Designing an antibody Fv against a bee chemosensory protein

An arginine on a helix near the target's C-terminus sits between the starting antibody's heavy (VH) and light (VL) variable domains, touched by both. The target is Chemosensory protein 5 isoform X1, from Apinae. All structures and binding outcomes here come from computation, not experiment.

Target: LQPNDCKLTFDFSISIDDRPYVQKQLHCILDRGHCDVIGKKIKELLPEVLNNHCNRCTSRQIGIANTLIPFMQQNYPYEWQLILRRYKIMKYY

Starting design: VH: QVQLLQGGAGLLKPSETLSLTCAVYGGSVSDYYWSWIRQPPGKGLEWIGEINPREITNYNPSLESRISISVDTSKNQVFLRVRFVTAADTAVYFCSGLYMGLSPEEYREIWGQGTMVTVSS VL: DIVMTQSPLSLPVTPGEPASISCRSSQSRNKLEFPNNLVWYLQKPGQAPHLLIYLASRRASGVPGRFSGSGSGTDFTLKISRVEVEDVGVYYCMQHLVFSATFGQGTKLEIK

Modelled complex:
Amino acid sequence: LQPNDCKLTFDFSISIDDRPYVQKQLHCILDRGHCDVIGKKIKELLPEVLNNHCNRCTSRQIGIANTLIPFMQQNYPYEWQLILRRYKIMKYY
Amino acid sequence: QVQLLQGGAGLLKPSETLSLTCAVYGGSVSDYYWSWIRQPPGKGLEWIGEINPREITNYNPSLESRISISVDTSKNQVFLRVRFVTAADTAVYFCSGLYMGLSPEEYREIWGQGTMVTVSS
Amino acid sequence: DIVMTQSPLSLPVTPGEPASISCRSSQSRNKLEFPNNLVWYLQKPGQAPHLLIYLASRRASGVPGRFSGSGSGTDFTLKISRVEVEDVGVYYCMQHLVFSATFGQGTKLEIK
């Protein structure tokens, strides 16, 4: 990613109502399973969202993060803790 | 069954560097969150810090300037270094491994038996 | 910084009687952190601590059903429905945040 031209090229729908699909993506994100194209893009986005205030995100990616984070916190709190413990860096808190 | 073997020197002089090891058997160091915890004689537990599978470290703020936690994946070991020790660093030091699986039921911890560290006055 | 306060600090109990230990966090959590990131440990005499309860209310594998955890927000409780002699030791709560963890002071459970 280049600083001034850095936009995550990630722009697709994420189906949060499909629990098997959510679990598949969680396996990818936590390095416990295969990553499809969507999973790889989510993994690329996570450090930016969690550690850089989404400064390099597109408006659509910001909207996705603002939907998914509360959803994960409410519906998948254990898995959210796994994601945070794996990706969050204290000095960017 | 994962087992932990702790090692390192137990008697230090003030200003020396404490170096402790935690060798991991029966599992990969990369699969666990590793913590160091200490307990001064007759006192409670104090969290020192942790290192996660991405090798991100988090330290107790009161100790942060003196602490280093690291892993060596080739030796399957976890390390703790504490610089500039004083008598206040006298404690039993534990390493602890946390496995967090993909479901809440797969939450397991293992603890070493501890290493007594004495810093002379 | 979070301070975890346990009560009581000393708990003499007659075998067969219930016991209850409270743990209170001094601060609100960051909104990005899990609620109920509370862990309970037992340290038996001469041993390392071992896990009893995690995520405030889940029993670790092998922990007897007489142990239960509850609470949310800043107030958490460990209960032993019927104390057995083997339950003696020091009980610690610990709150693990994303960046740090803090132990309570410990509660020494003793048989009268």
């Amino acid at each position: 990613l280049q600083p001034n031209d850095c936009k995550l090229t990630f722009d697709f729908s994420i189906s949060i109502d499909d629990r098997p699909y959510v679990q598949k993506q969680l396996h990818c994100i936590l390095d416990r399973g295969h990553c499809d194209v969507i999973g790889k893009k989510i993994k690329e986005l996570l450090p930016e969202v969690l550690n850089n205030h989404c400064n390099r995100c597109t408006s659509r990616q910001i909207g996705i993060a603002n939907t998914l984070i509360p959803f994960m916190q409410q519906n998948y709190p254990y898995e959210w803790q796994l994601i945070l413990r794996r990706y969050k860096i204290m000095k960017y808190y | 069954q994962v087992q932990l073997l702790q090692g390192g020197a137990g008697l230090l002089k003030p200003s020396e560097t404490l170096s402790l090891t935690c060798a991991v058997y029966g599992g990969s160091v990369s699969d666990y969150y590793w913590s160091w915890i200490r307990q001064p004689p007759g006192k409670g537990l104090e969290w020192i810090g942790e290192i996660n599978p991405r090798e991100i470290t988090n330290y107790n703020p009161s100790l942060e300037s003196r602490i280093s936690i690291s892993v060596d994946t080739s030796k399957n070991q976890v390390f703790l270094r504490v610089r500039f020790v004083t008598a206040a660093d006298t404690a039993v030091y534990f390493c602890s491994g946390l496995y967090m699986g993909l479901s809440p039921e797969e939450y397991r911890e293992i603890w070493g038996q501890g290493t007594m560290v004495t810093v002379s006055s | 910084d979070i301070v975890m306060t346990q009560s009581p600090l000393s708990l003499p109990v007659t075998p067969g009687e219930p016991a209850s230990i409270s743990c209170r966090s001094s601060q609100s959590r960051n909104k990005l952190e899990f609620p109920n990131n509370l862990v309970w440990y037992l340290q038996k005499p001469g041993q390392a601590p071992h896990l009893l309860i995690y995520l405030a209310s889940r029993r670790a594998s092998g922990v007897p059903g007489r142990f239960s955890g509850s609470g949310s927000g800043t107030d958490f409780t460990l209960k032993i429905s019927r104390v057995e002699v083997e339950d003696v030791g020091v009980y610690y709560c610990m709150q693990h945040l994303v960046f740090s963890a803090t132990f309570g002071q410990g509660t020494k459970l003793e048989i009268k």

Numbering is sequential along each chain. Antibody residues carry VH or VL, and residues without a prefix belong to the target. Each candidate is compared with the working design, the best so far, which changes only when edits are said to carry forward.

1. VH Ser103, in CDR-H3, grazes Tyr78. What does an acid do here, with S103E? Predicted affinity is essentially unchanged. The glutamate only brushes Gln23 and Tyr78, so its charge probably finds no useful partner.

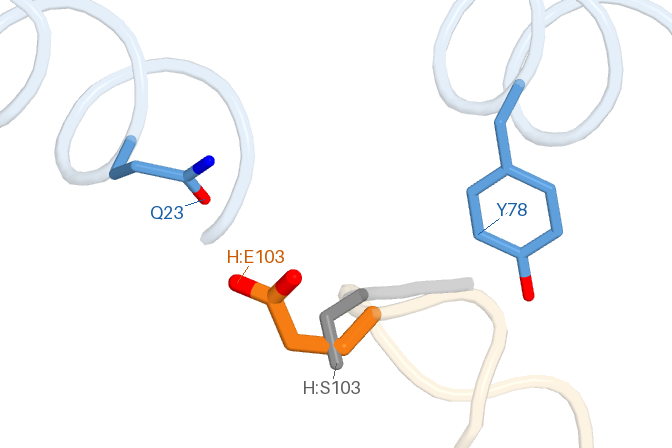
VH S103E near Gln23 and Tyr78, with the old side chain gray, the new one orange and target residues blue. Throughout, dashed lines are the polar contacts of just the one model drawn; some don't hold up in repeat predictions, and the text doesn't count them.

2. VL Phe99, in CDR-L3, rests against Lys88 and Met90. Does the hydroxyl added by F99Y matter? The edit is predicted to be tolerated, without gain. Tyrosine keeps the same partners, suggesting that the ring does the work.

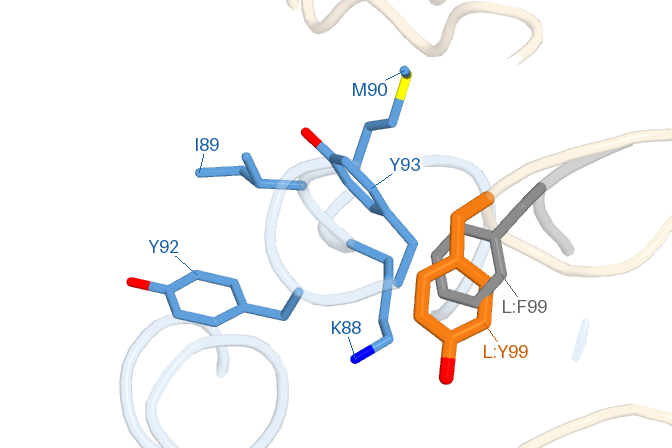
VL F99Y beside Lys88, Ile89 and Met90.

3. VH Tyr33, in CDR-H1, lies against Arg85, and the backbone of VL Leu32, in CDR-L1, hydrogen-bonds to Trp80. How do VH Y33K and VL L32F fare together? The candidate is predicted to bind far more weakly, and no reliable placement emerges. Lysine may repel Arg85, or phenylalanine may crowd its surroundings.

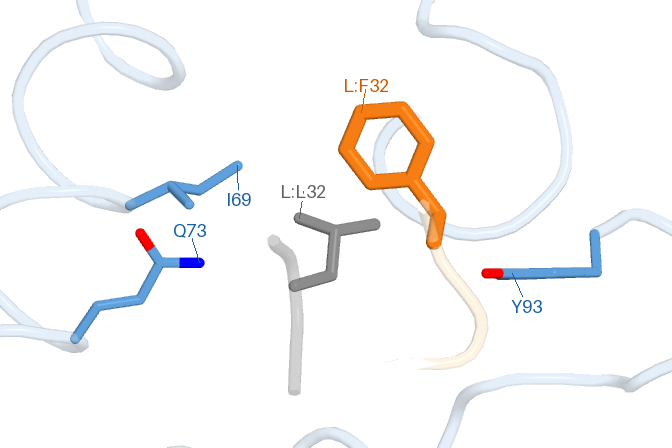
VL L32F, laid onto the earlier pose, near Ile69, Gln73 and Tyr93.

4. VH Pro104 leans on Tyr78, and VL Val98 on Leu84 and Lys88. What comes of the larger side chains in VH P104L and VL V98I? Predicted affinity holds steady. The leucine still meets Tyr78, while the isoleucine keeps Leu84 but loses Lys88. The extra bulk apparently finds little new to touch.

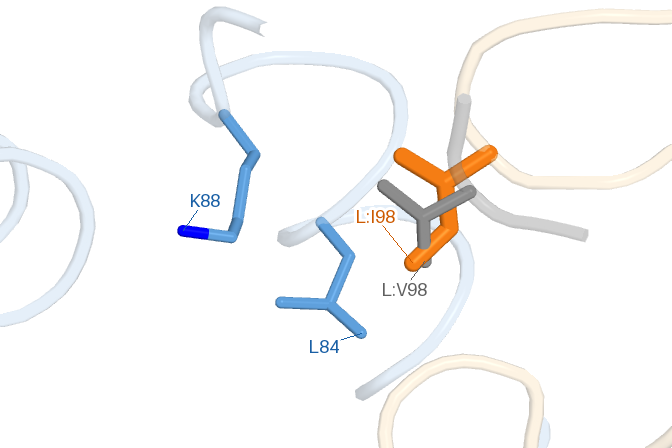
VL V98I with Leu84 and Lys88.

5. VH Arg54, in CDR-H2, packs against Arg86 and Tyr87, while VH Ser103 and VH Tyr107 skim Tyr78. What follows from VH R54L, S103G and Y107N? The combination is predicted to be severely damaging, and its position on the target is uncertain. Lost packing or a looser CDR-H3 could be responsible, but the edits cannot be separated.

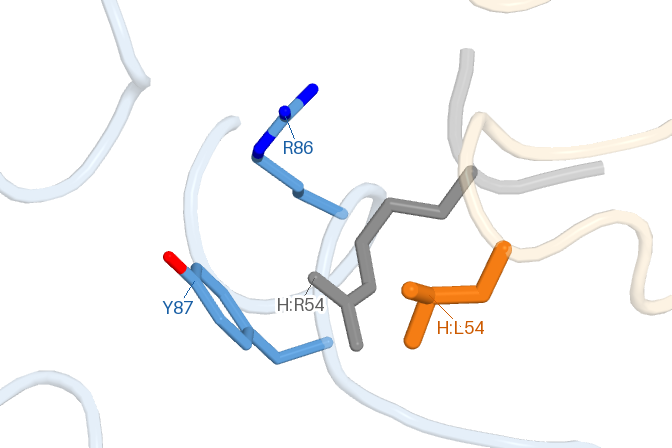
VH R54L beside Arg86 and Tyr87.

6. VH Gly101, in CDR-H3, hydrogen-bonds to Tyr78 through its backbone. How does it respond to G101I? Predicted affinity falls sharply, leaving no trustworthy model of the complex. Glycine permits close approaches and backbone angles that a branched side chain resists, and this loop may need either.

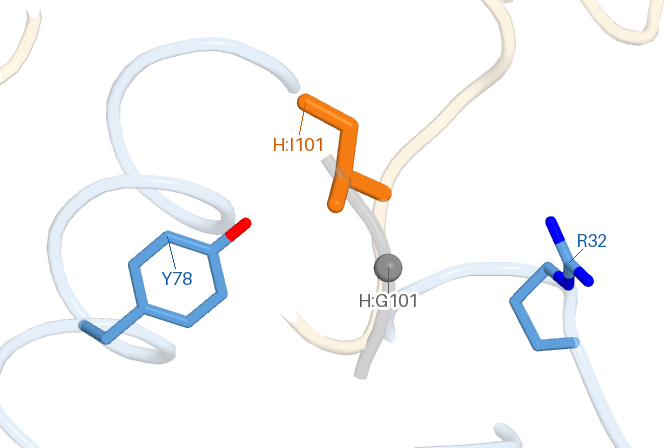
VH G101I near Arg32 and Tyr78.

7. VL Phe34, in CDR-L1, covers Pro77, Tyr78 and Gln81, whereas VL Asn30 and VL Leu97 have no lasting target contact. What happens with VL N30S, F34L and L97G? The candidate is predicted to bind more tightly, and all three edits carry forward. The new leucine meets Gln73, Pro77, Trp80 and Gln81, while the serine and glycine make no stable contact. VL Leu32 gains Leu50 and Ile69, and VH Tyr107 settles on Tyr78, although hydrogen bonds to Arg32 and Arg85 are lost. Smaller side chains may let the loops seat better, but no single edit can take the credit.

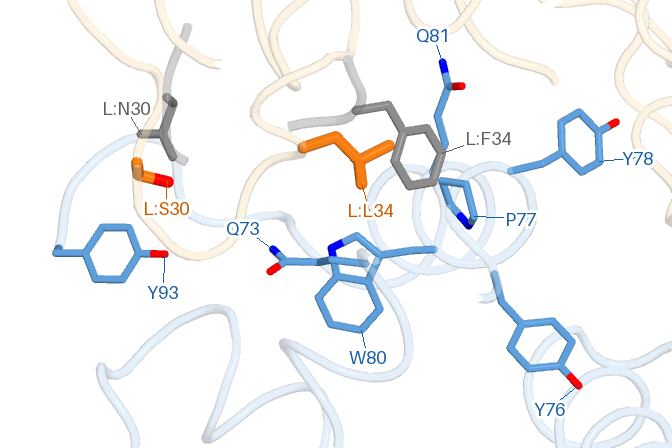
VL F34L and N30S, with Gln73, Pro77, Trp80 and Gln81 among the target residues shown.

8. The VH Ser103 backbone now hydrogen-bonds to Tyr78. VL Leu32 touches Leu50 and Ile69, with backbone bonds to Gln73 and Trp80. Where do VH S103L and VL L32V lead? Predicted affinity drops steeply. The leucine merely brushes Tyr78, and the valine Gln73 and Leu84. The lost packing and bonds seem to outweigh a new salt bridge from VH Glu50 to Arg85.

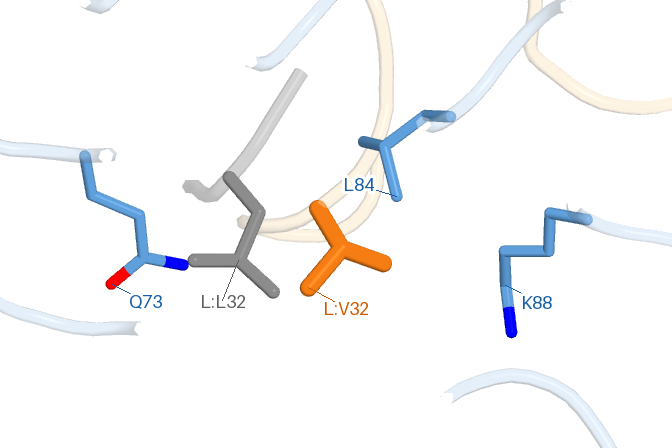
VL L32V near Gln73, Leu84 and Lys88, with the old binder laid onto the new pose.

9. VH Gly101 retains its backbone bond to Tyr78. How does G101I fare with the altered VL loops? It is again predicted to be severely damaging, with no dependable pose. The constraint appears to be local to CDR-H3.

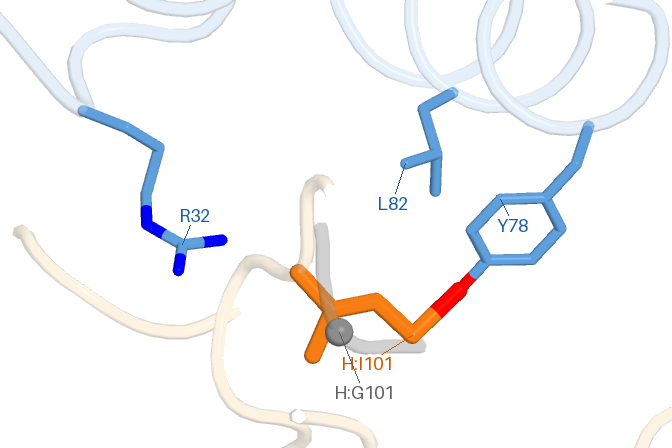
VH G101I near Arg32, Tyr78 and Leu82.

10. What does VH S103L do alone, replacing the serine bonded to Tyr78? This candidate is predicted to bind more weakly. The backbone bond disappears, as does VH Tyr107's packing on Tyr78, so leucine may unsettle the loop in this pose. The loss is smaller than in candidate 8, implying that VL L32V added to the damage there.

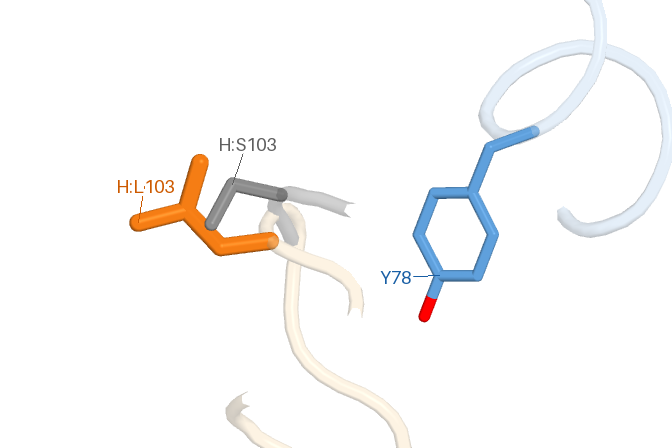
VH S103L beside Tyr78.

11. VH Val29, in CDR-H1, has no persistent target contact. Does V29L make a difference? Predicted affinity rises, and the edit carries forward. Leucine also stays clear of the target, but the pose shifts. VH Asn52 gains hydrogen bonds to the Arg85 and Arg86 backbones, and VH Pro53 meets Arg86, while VH Ser103 gives up its bond to Tyr78, among other losses. The effect is presumably indirect, through packing that positions neighboring CDR-H2.

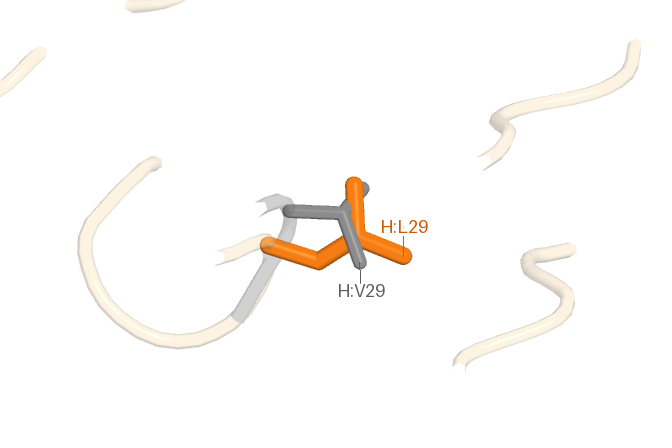
VH V29L, with the old binder laid onto the new pose and no target residue close enough to draw.

12. VH Tyr33 lies against Arg85, and VL Val98 now touches Leu84 and Arg85. What do VH Y33D and VL V98I bring? The pair is predicted to be advantageous, and both carry forward. The aspartate forms a salt bridge with Arg85, as does VH Glu50, and the isoleucine adds Gln81 to its partners. Charge pairing is an attractive explanation, since V98I brought no gain in candidate 4, but neither edit is tested alone.

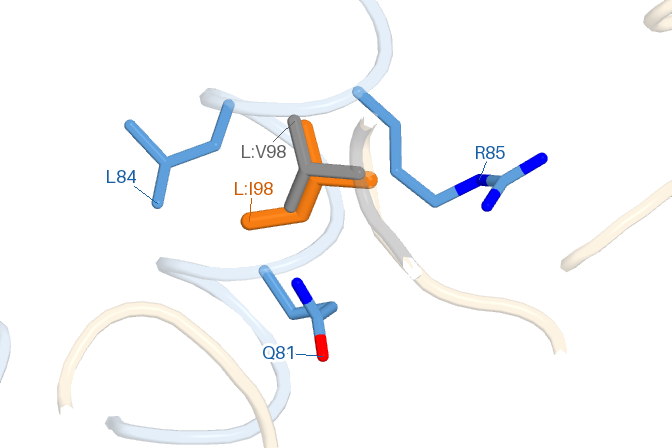
VL V98I with Gln81, Leu84 and Arg85.

13. VH Pro104 still leans on Tyr78. What does P104L do by itself? Predicted affinity stays about level. Leucine takes over the contact, so a nonpolar surface seems sufficient without proline's rigid ring.

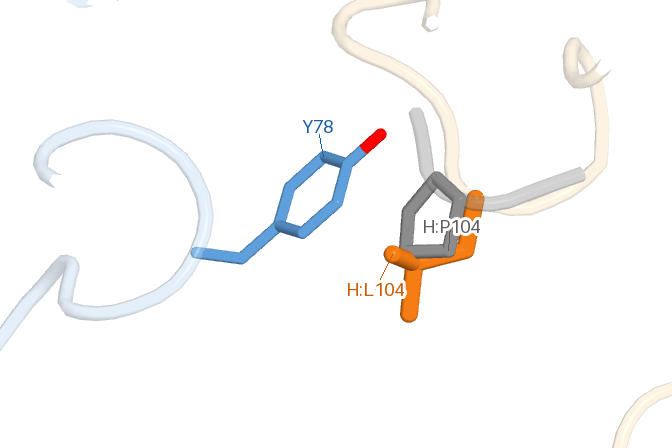
VH P104L beside Tyr78.

14. VH Ser103 is back to grazing Tyr78. How does a positive charge fare, with S103R? It is predicted to be tolerated, with no benefit. Arginine also just skims the ring, probably leaving its charge in solvent.

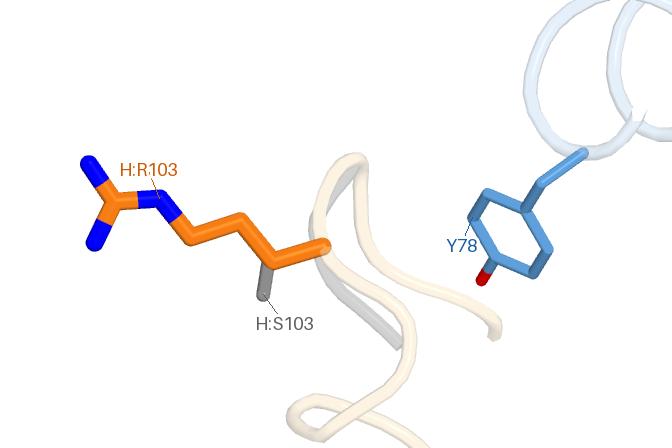
VH S103R beside Tyr78.

15. VL Ser30 brushes Tyr93, and VL Leu32 now packs against Leu84 and Tyr93. What is the effect of VL S30A and L32N? Predicted binding is about the same. The alanine loses touch, the asparagine only grazes Tyr93, and both salt bridges to Arg85 vanish, while the VL His96 backbone gains a bond to it. The contacts do not explain why so little changes.

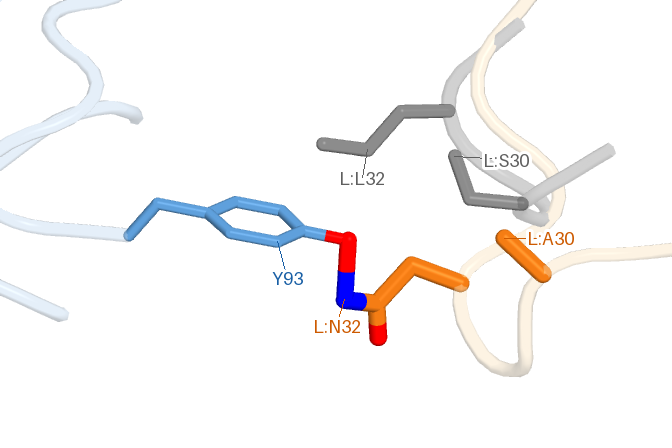
VL L32N and S30A near Tyr93, with the old binder laid onto the new pose.

16. VH Arg54 rests on Arg86 and Tyr87, and VH Gly101 bonds to Tyr78. How do VH R54S and G101D work together? The candidate is predicted to bind much more weakly. Yet the serine hydrogen-bonds to the Arg86 backbone, and the aspartate keeps the Tyr78 bond while forming a salt bridge with Arg32. Lost arginine packing or strain from replacing glycine may cost more than these bonds return.

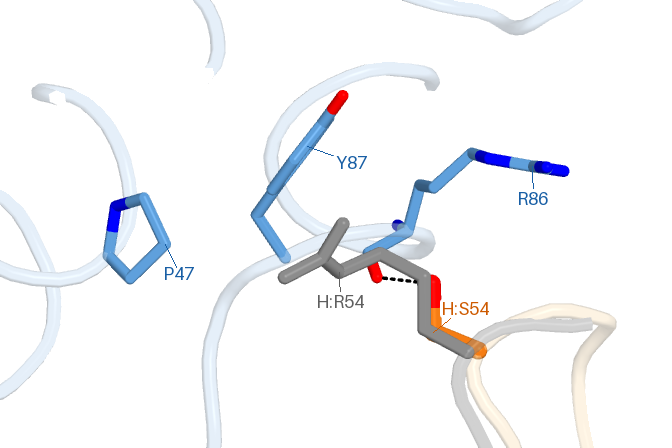
VH R54S with Pro47, Arg86 and Tyr87.

17. VH Ser103 remains in light contact with Tyr78. What does S103E do in the present working design? Predicted affinity hardly moves. Glutamate again brushes Gln23 and Tyr78, suggesting that this spot is indifferent to charge.

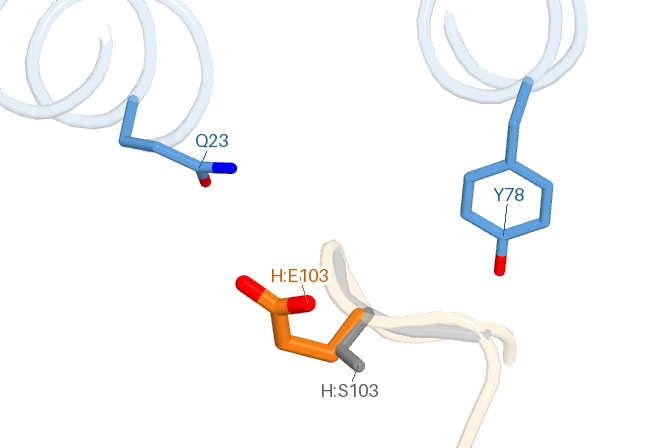
VH S103E near Gln23 and Tyr78.

The best design overall is candidate 12, carrying VH V29L and Y33D with VL N30S, F34L, L97G and V98I. It is predicted to bind far more tightly than the start, through a confidently modelled interface.

Final design: VH: QVQLLQGGAGLLKPSETLSLTCAVYGGSLSDYDWSWIRQPPGKGLEWIGEINPREITNYNPSLESRISISVDTSKNQVFLRVRFVTAADTAVYFCSGLYMGLSPEEYREIWGQGTMVTVSS VL: DIVMTQSPLSLPVTPGEPASISCRSSQSRSKLELPNNLVWYLQKPGQAPHLLIYLASRRASGVPGRFSGSGSGTDFTLKISRVEVEDVGVYYCMQHGIFSATFGQGTKLEIK

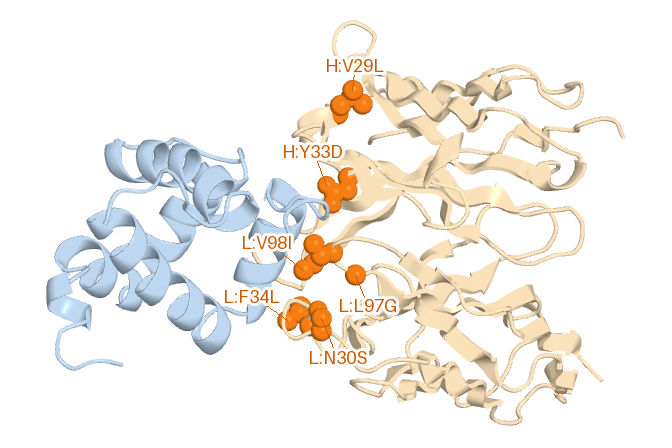
The whole final complex, with the target pale blue, the binder pale orange and side chains that differ from the start as orange spheres.

Around Arg85, the predictions favor acids at VH 33 and 50, supported by hydrogen bonds from VH Asn52 and VL His96, though the salt bridges do not appear indispensable. Along Pro77, Tyr78, Gln81 and Leu84, they favor nonpolar side chains such as VH Met100, VL Leu34 and VL Ile98, with proline or leucine at VH 104. VH Leu102 covers Leu26, His27 and Leu30, an aromatic ring at VL 99 suits the loop around Lys88 and Met90, and leucine at VH 29 seems to help from behind the interface.

Above all, the predictions favor keeping VH Gly101. They advise against leucine at VH 103, where charge gains nothing. Replacing VH Arg54, or placing lysine at VH 33 or valine or phenylalanine at VL 32, also looks risky, although that evidence comes from combined edits.